Engineer: The starting design is a 78-residue minibinder against riboflavin kinase from Desulfurococcaceae.

Target: MYLVLRGEVVEGFGVGAKYVTMPSYNILLTELLDGVPYPGTLNIRINSTYEELVKNCTPSNIKSIVVGGEERGGFYYWFGEILGKENLWVLVTRPHLSKHEPDIIEVLAEENLREKLSLRNGSEITLKIYCGELTSSRK

Starting design: NIVKEQLYPIYKEIVLKSEKASGQIKDVILSRAKNRIASISPLEAYNLMKDKLSKIFGKSAGDEFERLAGGIIRDYLN

Structure prediction before any mutation:
Amino acid sequence: MYLVLRGEVVEGFGVGAKYVTMPSYNILLTELLDGVPYPGTLNIRINSTYEELVKNCTPSNIKSIVVGGEERGGFYYWFGEILGKENLWVLVTRPHLSKHEPDIIEVLAEENLREKLSLRNGSEITLKIYCGELTSSRK
Amino acid sequence: NIVKEQLYPIYKEIVLKSEKASGQIKDVILSRAKNRIASISPLEAYNLMKDKLSKIFGKSAGDEFERLAGGIIRDYLN
Repeated sequence: MYLVLRGEVVEGFGVGAKYVTMPSYNILLTELLDGVPYPGTLNIRINSTYEELVKNCTPSNIKSIVVGGEERGGFYYWFGEILGKENLWVLVTRPHLSKHEPDIIEVLAEENLREKLSLRNGSEITLKIYCGELTSSRK
Repeated sequence: NIVKEQLYPIYKEIVLKSEKASGQIKDVILSRAKNRIASISPLEAYNLMKDKLSKIFGKSAGDEFERLAGGIIRDYLN
């Protein structure tokens, strides 16, 4: 089962690379992508909230994580694709303790998505988001 | 398959001894590998597990897997 939604690229807080590269997060994200994530996230404003997305499209959920004595919040994640001339495999995430507004989700991949797709703030993208546990055997 | 039954515990031990990941994250890593190797050949499973360890935990983890498991897969191929 999947949802298709459109979203607008927006500017983030400028700290996405730090969180993606934190050891505990990086290990998990590398496993989920079957490859090392690009150190950054693409922030997308949707026409709904992440709560409605969670309700209508069951995510995977990672509980709070403590590594090296530092507590880190968990996150919801979905496998997905950015649709276009060629579809790009991505992770769609929403950290539990995110300071972003509820209509913001974060997208990450092995590649720099802004560069690969020539995106800038205000660009529209279309996401296909897979609900529940999905095959990751694409790789 | 008996070869994959020999390989997977080596992968599991390397994952479990890591201090870089929580138990929850280790469970994700282990269950996903177990599911993926069920339907592929022993050689494909060896390569997949070695590659995952290298990507996730760094080259030394992949090298350790090769050191411990390499003889098993070489014997299978011969």

How does it sit?

Analyst: Every structure and binding outcome here is a computed prediction, not a measurement. The binder's second and third helices and a loop lie against a target helix. Binder Lys20, Ala21, Ile56 and Phe57 surround target Ile27, while binder Ile25 and Val28 cover target Leu28. Binder Arg32, Arg36 and Lys52 form salt bridges with an acidic patch, target Glu31 and Asp34. To one side, binder Gln24 reaches target Ile62 and Lys63.

Engineer: What happens when the binder takes p.Arg36His and p.Lys52Val together?

Analyst: That mutant is predicted to bind far more weakly, and it is dropped. Arg36 pairs with target Asp34, and Lys52 with target Glu31 and Asp34. Valine and a mostly neutral histidine probably cannot replace those charges, but the mutant has no reliable placement, and neither edit can be blamed alone.

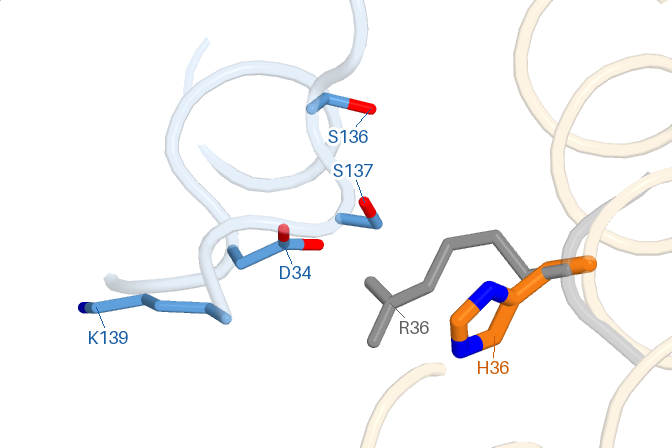
Binder p.Arg36His overlaid on the earlier pose near target Asp34 and Ser137, with the old side chain gray, the new one orange and target residues blue. The close-ups each come from a single predicted structure, whose polar contacts are dashed; some don't hold up in repeat predictions, and the text doesn't count them.

Engineer: And p.Ser22Asn, in the loop?

Analyst: Predicted binding is essentially unchanged, so Ser22 stays. Serine only grazes target Ser24, whereas asparagine hydrogen-bonds to the backbone of target Ser64. An exposed hydrogen bond may be worth little because water offers the same.

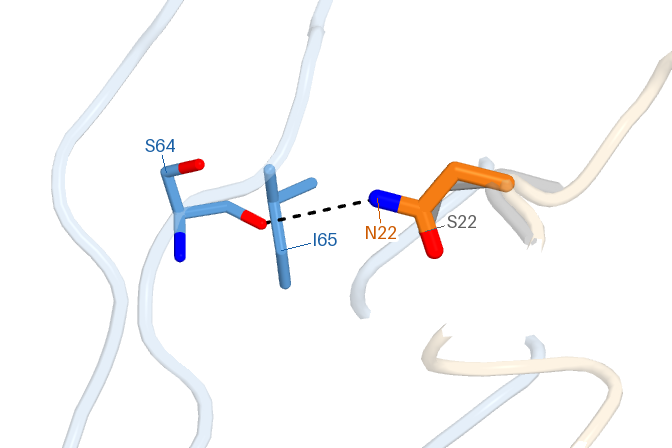
Binder p.Ser22Asn with target Ser64 and Ile65.

Engineer: What about p.Arg32Trp, in the second helix?

Analyst: It is predicted to destabilize the complex severely and is discarded. Arginine lies along target Glu31 and Leu32 and forms a salt bridge with that glutamate. Tryptophan yields no trustworthy pose; presumably a neutral ring cannot supply both flexible packing and charge.

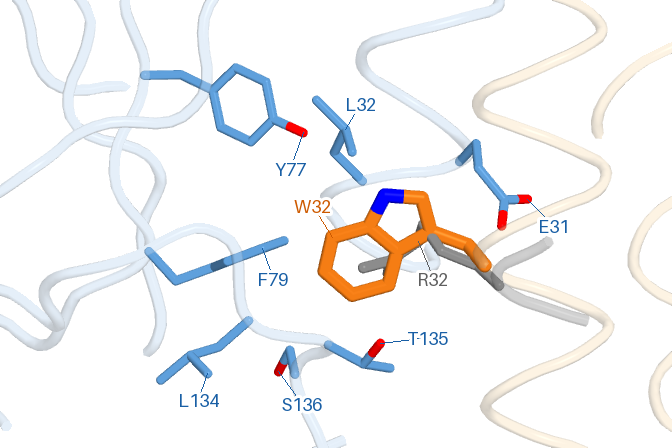
Binder p.Arg32Trp with target Glu31, Leu32 and Phe79.

Engineer: How does p.Lys20Glu fare?

Analyst: This loop edit is predicted to strengthen binding, giving the best design so far. Lysine rests on target Ile27; glutamate meets target Pro23 and uses its backbone to hydrogen-bond with target Ser24. That bond needs no acidic side chain, so the benefit may come from removing lysine and letting the loop settle.

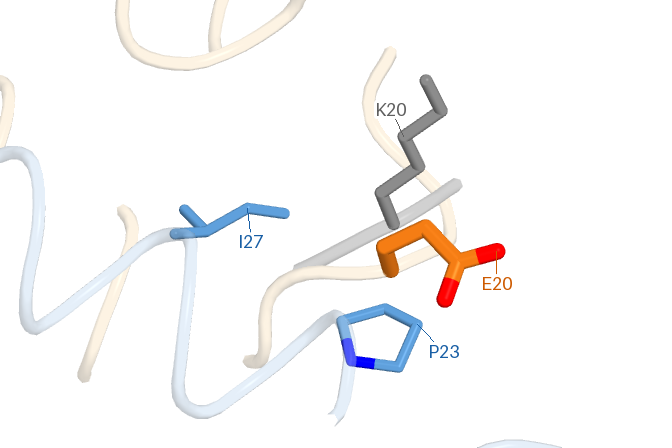
Binder p.Lys20Glu with target Pro23 and Ile27.

Engineer: With Glu20 in place, what does p.Val28Ile do?

Analyst: It makes no real difference to predicted binding, and Val28 remains. Both branched, nonpolar side chains lean on target Leu28, and the extra carbon finds no new partner.

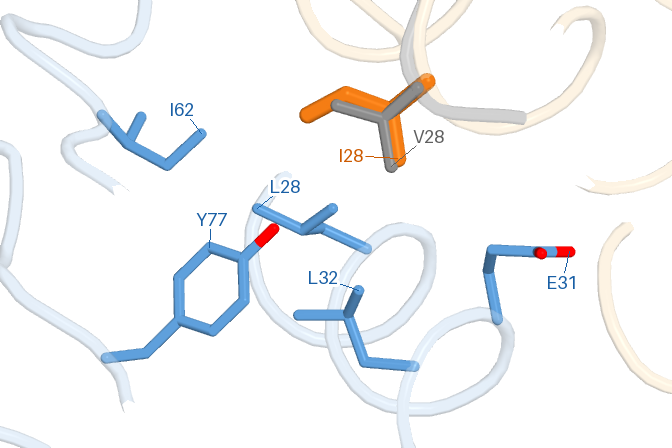
Binder p.Val28Ile with target Leu28, Leu32 and Ile62.

Engineer: What about p.Ile25Tyr with p.Val28Trp?

Analyst: The pair is predicted to weaken binding greatly and is rejected. Tyr25 keeps target Ser24 and Leu28 and adds Ile62 and Ile65, while Trp28 spreads from target Leu28 to Glu31, Leu32 and Ile62. However, binder Gln24 loses its hold on target Ile62 and Lys63. The rings may crowd it out, though their separate effects are unknown.

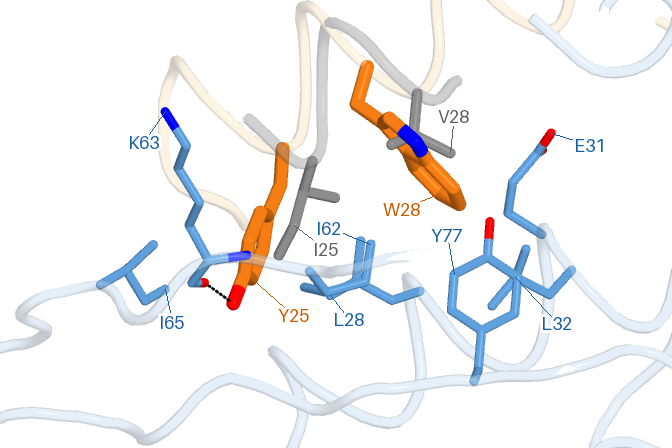
Binder p.Ile25Tyr and p.Val28Trp with target Leu28, Ile62 and Ile65.

Engineer: And p.Ala21Val with p.Lys55Leu?

Analyst: This mutant is predicted to bind more tightly and becomes the best design so far. Valine, like alanine, touches target Ile27. In the third helix, Lys55's hydrogen bond to the backbone of target Asp34 gives way to leucine nestling against target Thr30, Asp34 and Gly35. Binder Lys52 also gains packing and a backbone hydrogen bond at target Glu31. Burying more nonpolar surface plausibly helps, but the credit belongs to the pair.

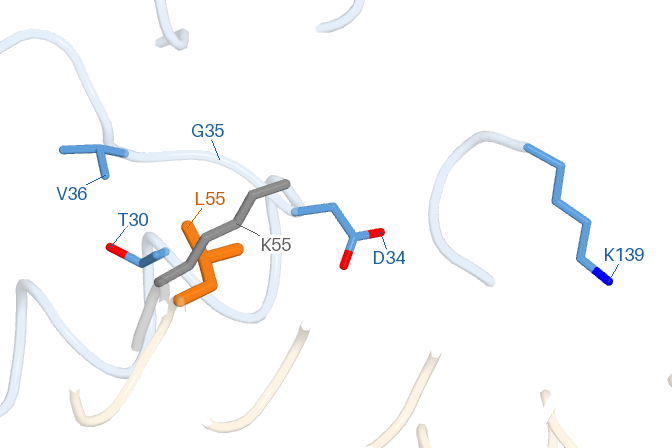
Binder p.Lys55Leu with target Thr30, Asp34 and Gly35.

Engineer: From there, what do p.Ile29Ser and p.Leu55Tyr do?

Analyst: They are predicted to destabilize the complex heavily, so both are dropped. Ile29 lies against target Glu31, and Leu55 against target Thr30, Asp34 and Gly35. Serine may be too small or tyrosine too bulky; without a dependable pose, the cause stays open.

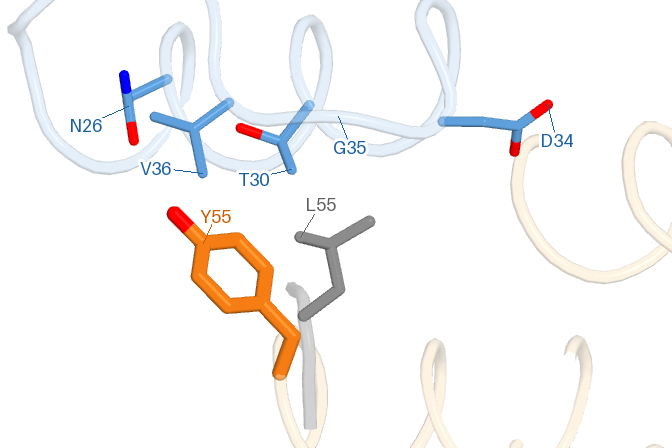
Binder p.Leu55Tyr with target Thr30, Asp34 and Gly35.

Engineer: What about p.Val21Glu?

Analyst: Predicted binding holds about level, and Val21 stays. Glutamate leaves target Ile27 and only brushes target Val67, while binder Ile56 regains contact with Ile27. Valine thus seems dispensable, which hints that Leu55 mattered more in their shared mutant.

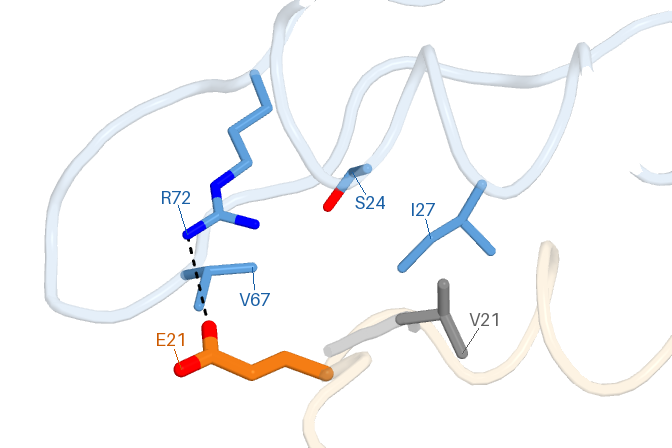
Binder p.Val21Glu with target Ile27 and Val67.

Engineer: How about p.Glu20His with p.Ile56Gln?

Analyst: Much weaker binding is predicted, and neither is kept. His20 loses the bond to target Ser24 and merely skims target Ile27. Ile56 sits against target Thr30 and Glu31; glutamine keeps the Thr30 contact and hydrogen-bonds to Glu31 and the Ile27 backbone, while binder Lys52 loses some grip on Glu31. Polar bonds may be a poor exchange for nonpolar packing, but either edit could be responsible.

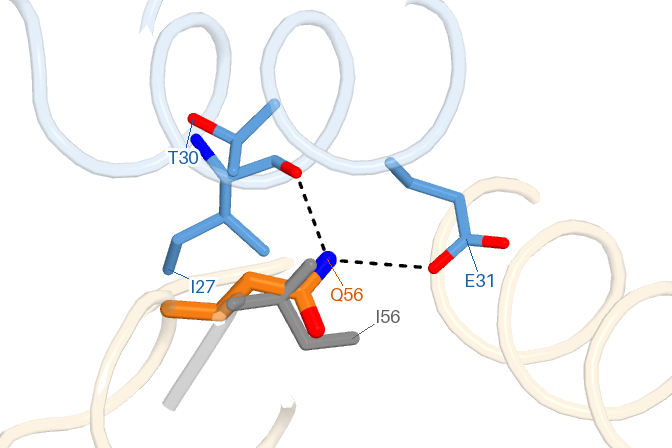
Binder p.Ile56Gln with target Ile27, Thr30 and Glu31.

Engineer: And p.Gln24Asp with p.Lys52Ala?

Analyst: This combination is predicted to weaken binding sharply and is set aside. Gln24 hydrogen-bonds to the backbone of target Asn61 and Lys63, and Lys52 bridges target Glu31 and Asp34. Aspartate is shorter and lacks glutamine's donor group, and alanine has no charge. Either loss could matter, and the mutant cannot be placed with confidence.

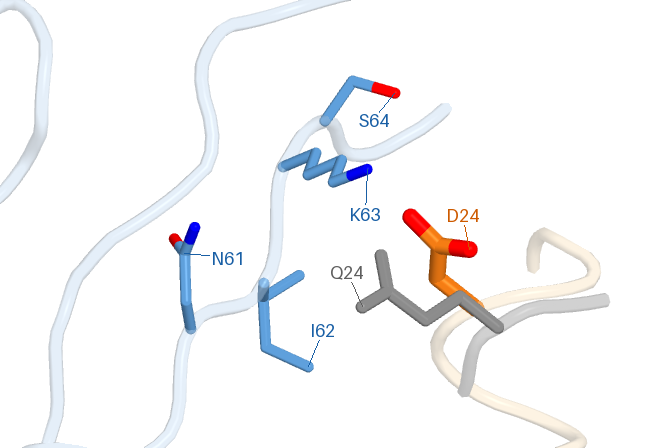
Binder p.Gln24Asp with target Asn61, Ile62 and Lys63.

Engineer: What do p.Arg32Met and p.Ile56Met give?

Analyst: The mutant is predicted to bind much more weakly, so it goes no further. Met32 still meets target Glu31 and Leu32 and reaches Phe79, but lacks arginine's salt bridge and its hydrogen bonds to target Glu31 and Ser137. Met56 adds target Ile27 to Thr30 and Glu31, while binder Leu55 slips off target Asp34 and Gly35. The missing charge is a plausible cause, though not isolated here.

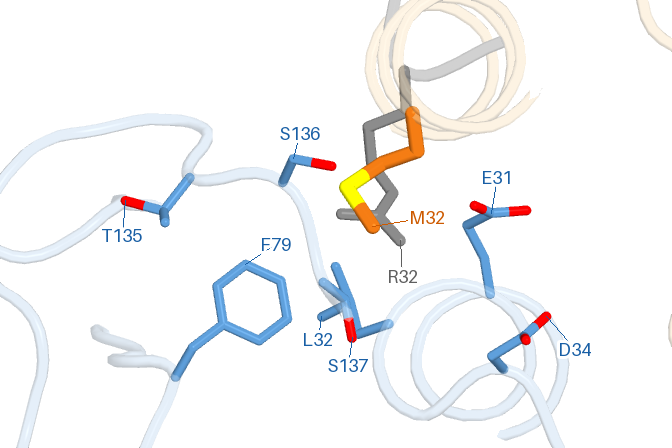
Binder p.Arg32Met with target Glu31, Leu32, Phe79 and Ser137.

Engineer: What about p.Ile56Thr alone?

Analyst: It is predicted to weaken binding, plainly but not drastically, and Ile56 stays. Threonine touches the same target residues, Thr30 and Glu31, yet binder Lys52 no longer lies against Glu31. Isoleucine's branched, fully nonpolar shape probably fits better and supports that lysine.

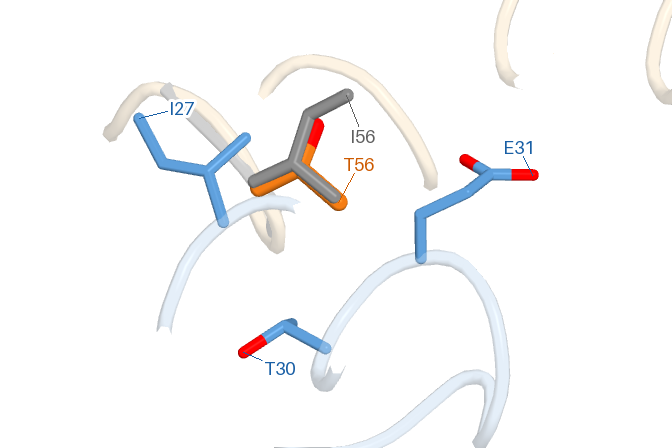
Binder p.Ile56Thr with target Ile27, Thr30 and Glu31.

Engineer: And p.Ile25Lys?

Analyst: That edit is predicted to destabilize the complex greatly and is rejected. Isoleucine fits among target Ser24, Leu28 and Ile65. No credible pose emerges with lysine, likely because burying a charge in this largely nonpolar spot is costly.

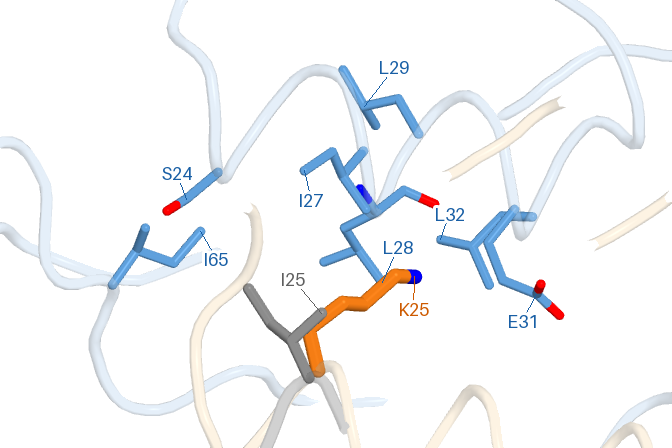
Binder p.Ile25Lys overlaid on the earlier pose, with target Ser24, Leu28 and Ile65.

Engineer: How do p.Arg36Thr and p.Lys52Tyr fare?

Analyst: Predicted binding is far weaker, and both are discarded. The edits remove the charges that pair with target Asp34 and, for Lys52, Glu31, and the binder's placement becomes uncertain. This echoes the histidine and valine mutant, suggesting that the acidic patch needs at least one of these positive partners.

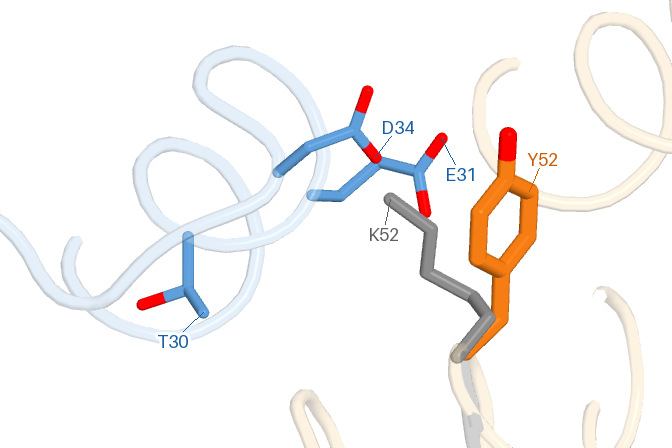
Binder p.Lys52Tyr overlaid on the earlier pose, with target Thr30, Glu31 and Asp34.

Engineer: What does p.Glu20Ala do?

Analyst: The complex is predicted to be about as stable, so Glu20 remains. Glutamate's backbone bond to target Ser24 and its packing against target Ile27 fade to light touches with alanine. This supports the inference that losing lysine mattered more than gaining glutamate.

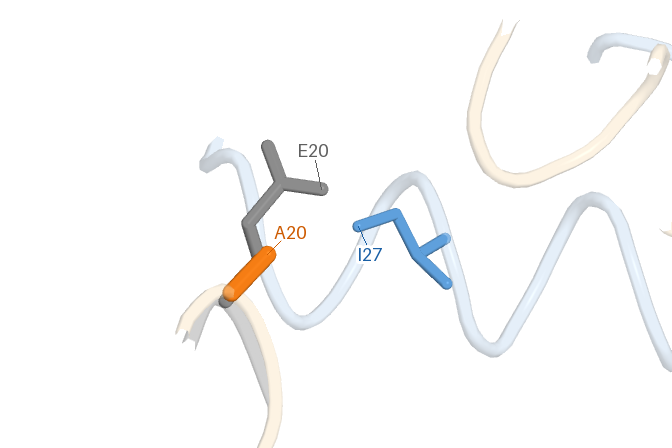
Binder p.Glu20Ala with target Ile27.

Engineer: And p.Arg32Phe?

Analyst: It is predicted to weaken binding substantially and is not adopted. The ring keeps target Glu31 and Leu32 and extends along target Leu134 to Ser137, but arginine's salt bridge and hydrogen bonds vanish. With the tryptophan and methionine mutants, this suggests that wider packing cannot replace those polar interactions.

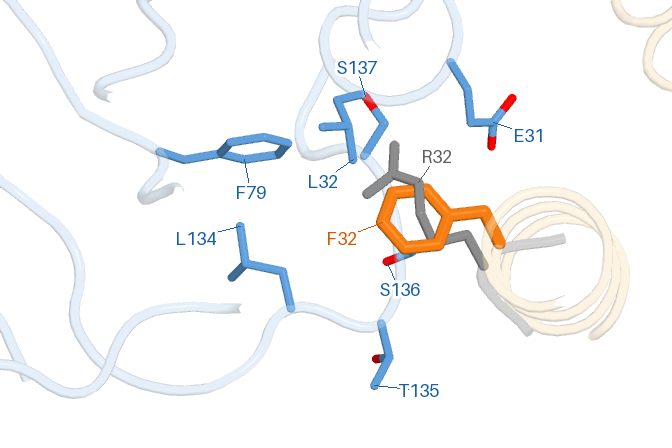
Binder p.Arg32Phe with target Glu31, Leu32 and Leu134 to Ser137.

Engineer: What about p.Ser22Trp?

Analyst: Predicted binding hardly moves, and Ser22 stays. Serine now just skims target Ser64, whereas tryptophan spreads across target Ser24, Tyr25, Ile65, Val67 and Arg72. Binder Ile25 loses target Ile65, which may offset the gain, but the contacts do not fully explain the tie.

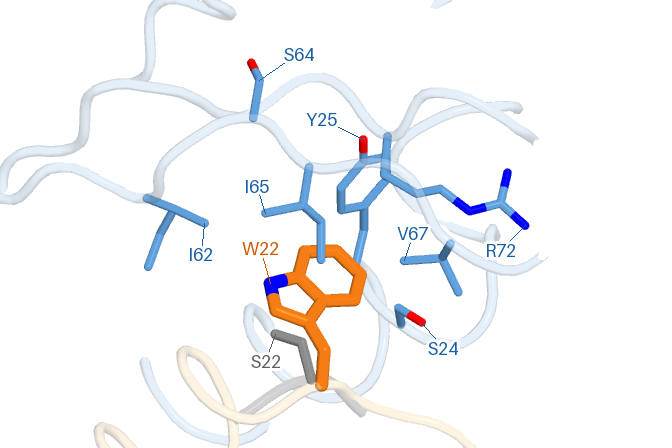
Binder p.Ser22Trp with target Ser24, Tyr25, Ile65, Val67 and Arg72.

Engineer: Which design is best overall?

Analyst: The one carrying p.Lys20Glu, p.Ala21Val and p.Lys55Leu. It is predicted to bind far more tightly than the starting design, with a confidently modelled interface.

Final design: NIVKEQLYPIYKEIVLKSEEVSGQIKDVILSRAKNRIASISPLEAYNLMKDKLSLIFGKSAGDEFERLAGGIIRDYLN

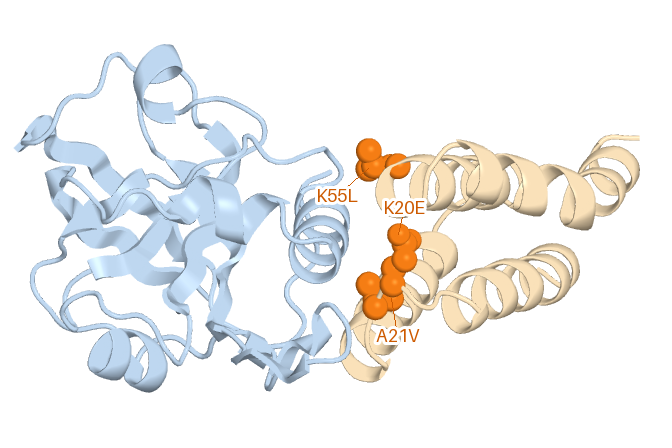
The whole final complex, with the target pale blue, the binder pale orange and side chains that differ from the start as orange spheres.

Engineer: So what does this target want from a binder?

Analyst: The predictions favor positive charge facing target Glu31 and Asp34. Binder Arg32 has the clearest support, while Arg36 and Lys52 change only in paired edits. Beside those charges, the predictions favor moderate-sized aliphatic side chains: binder Ile25 and valine or isoleucine at 28 over target Leu28, with Leu55 and Ile56 around target Thr30. Binder Gln24's bonds to the target backbone and Ile29's packing look worth keeping, although neither is tested alone.

The binder loop appears more forgiving: positions 21 and 22 accept quite different residues, and position 20 suits glutamate or alanine, apparently better than lysine. The predictions argue against aromatic rings at binder position 32, lysine at 25, paired bulky rings at 25 and 28, threonine at 56, and stripping away the charges that face the acidic patch.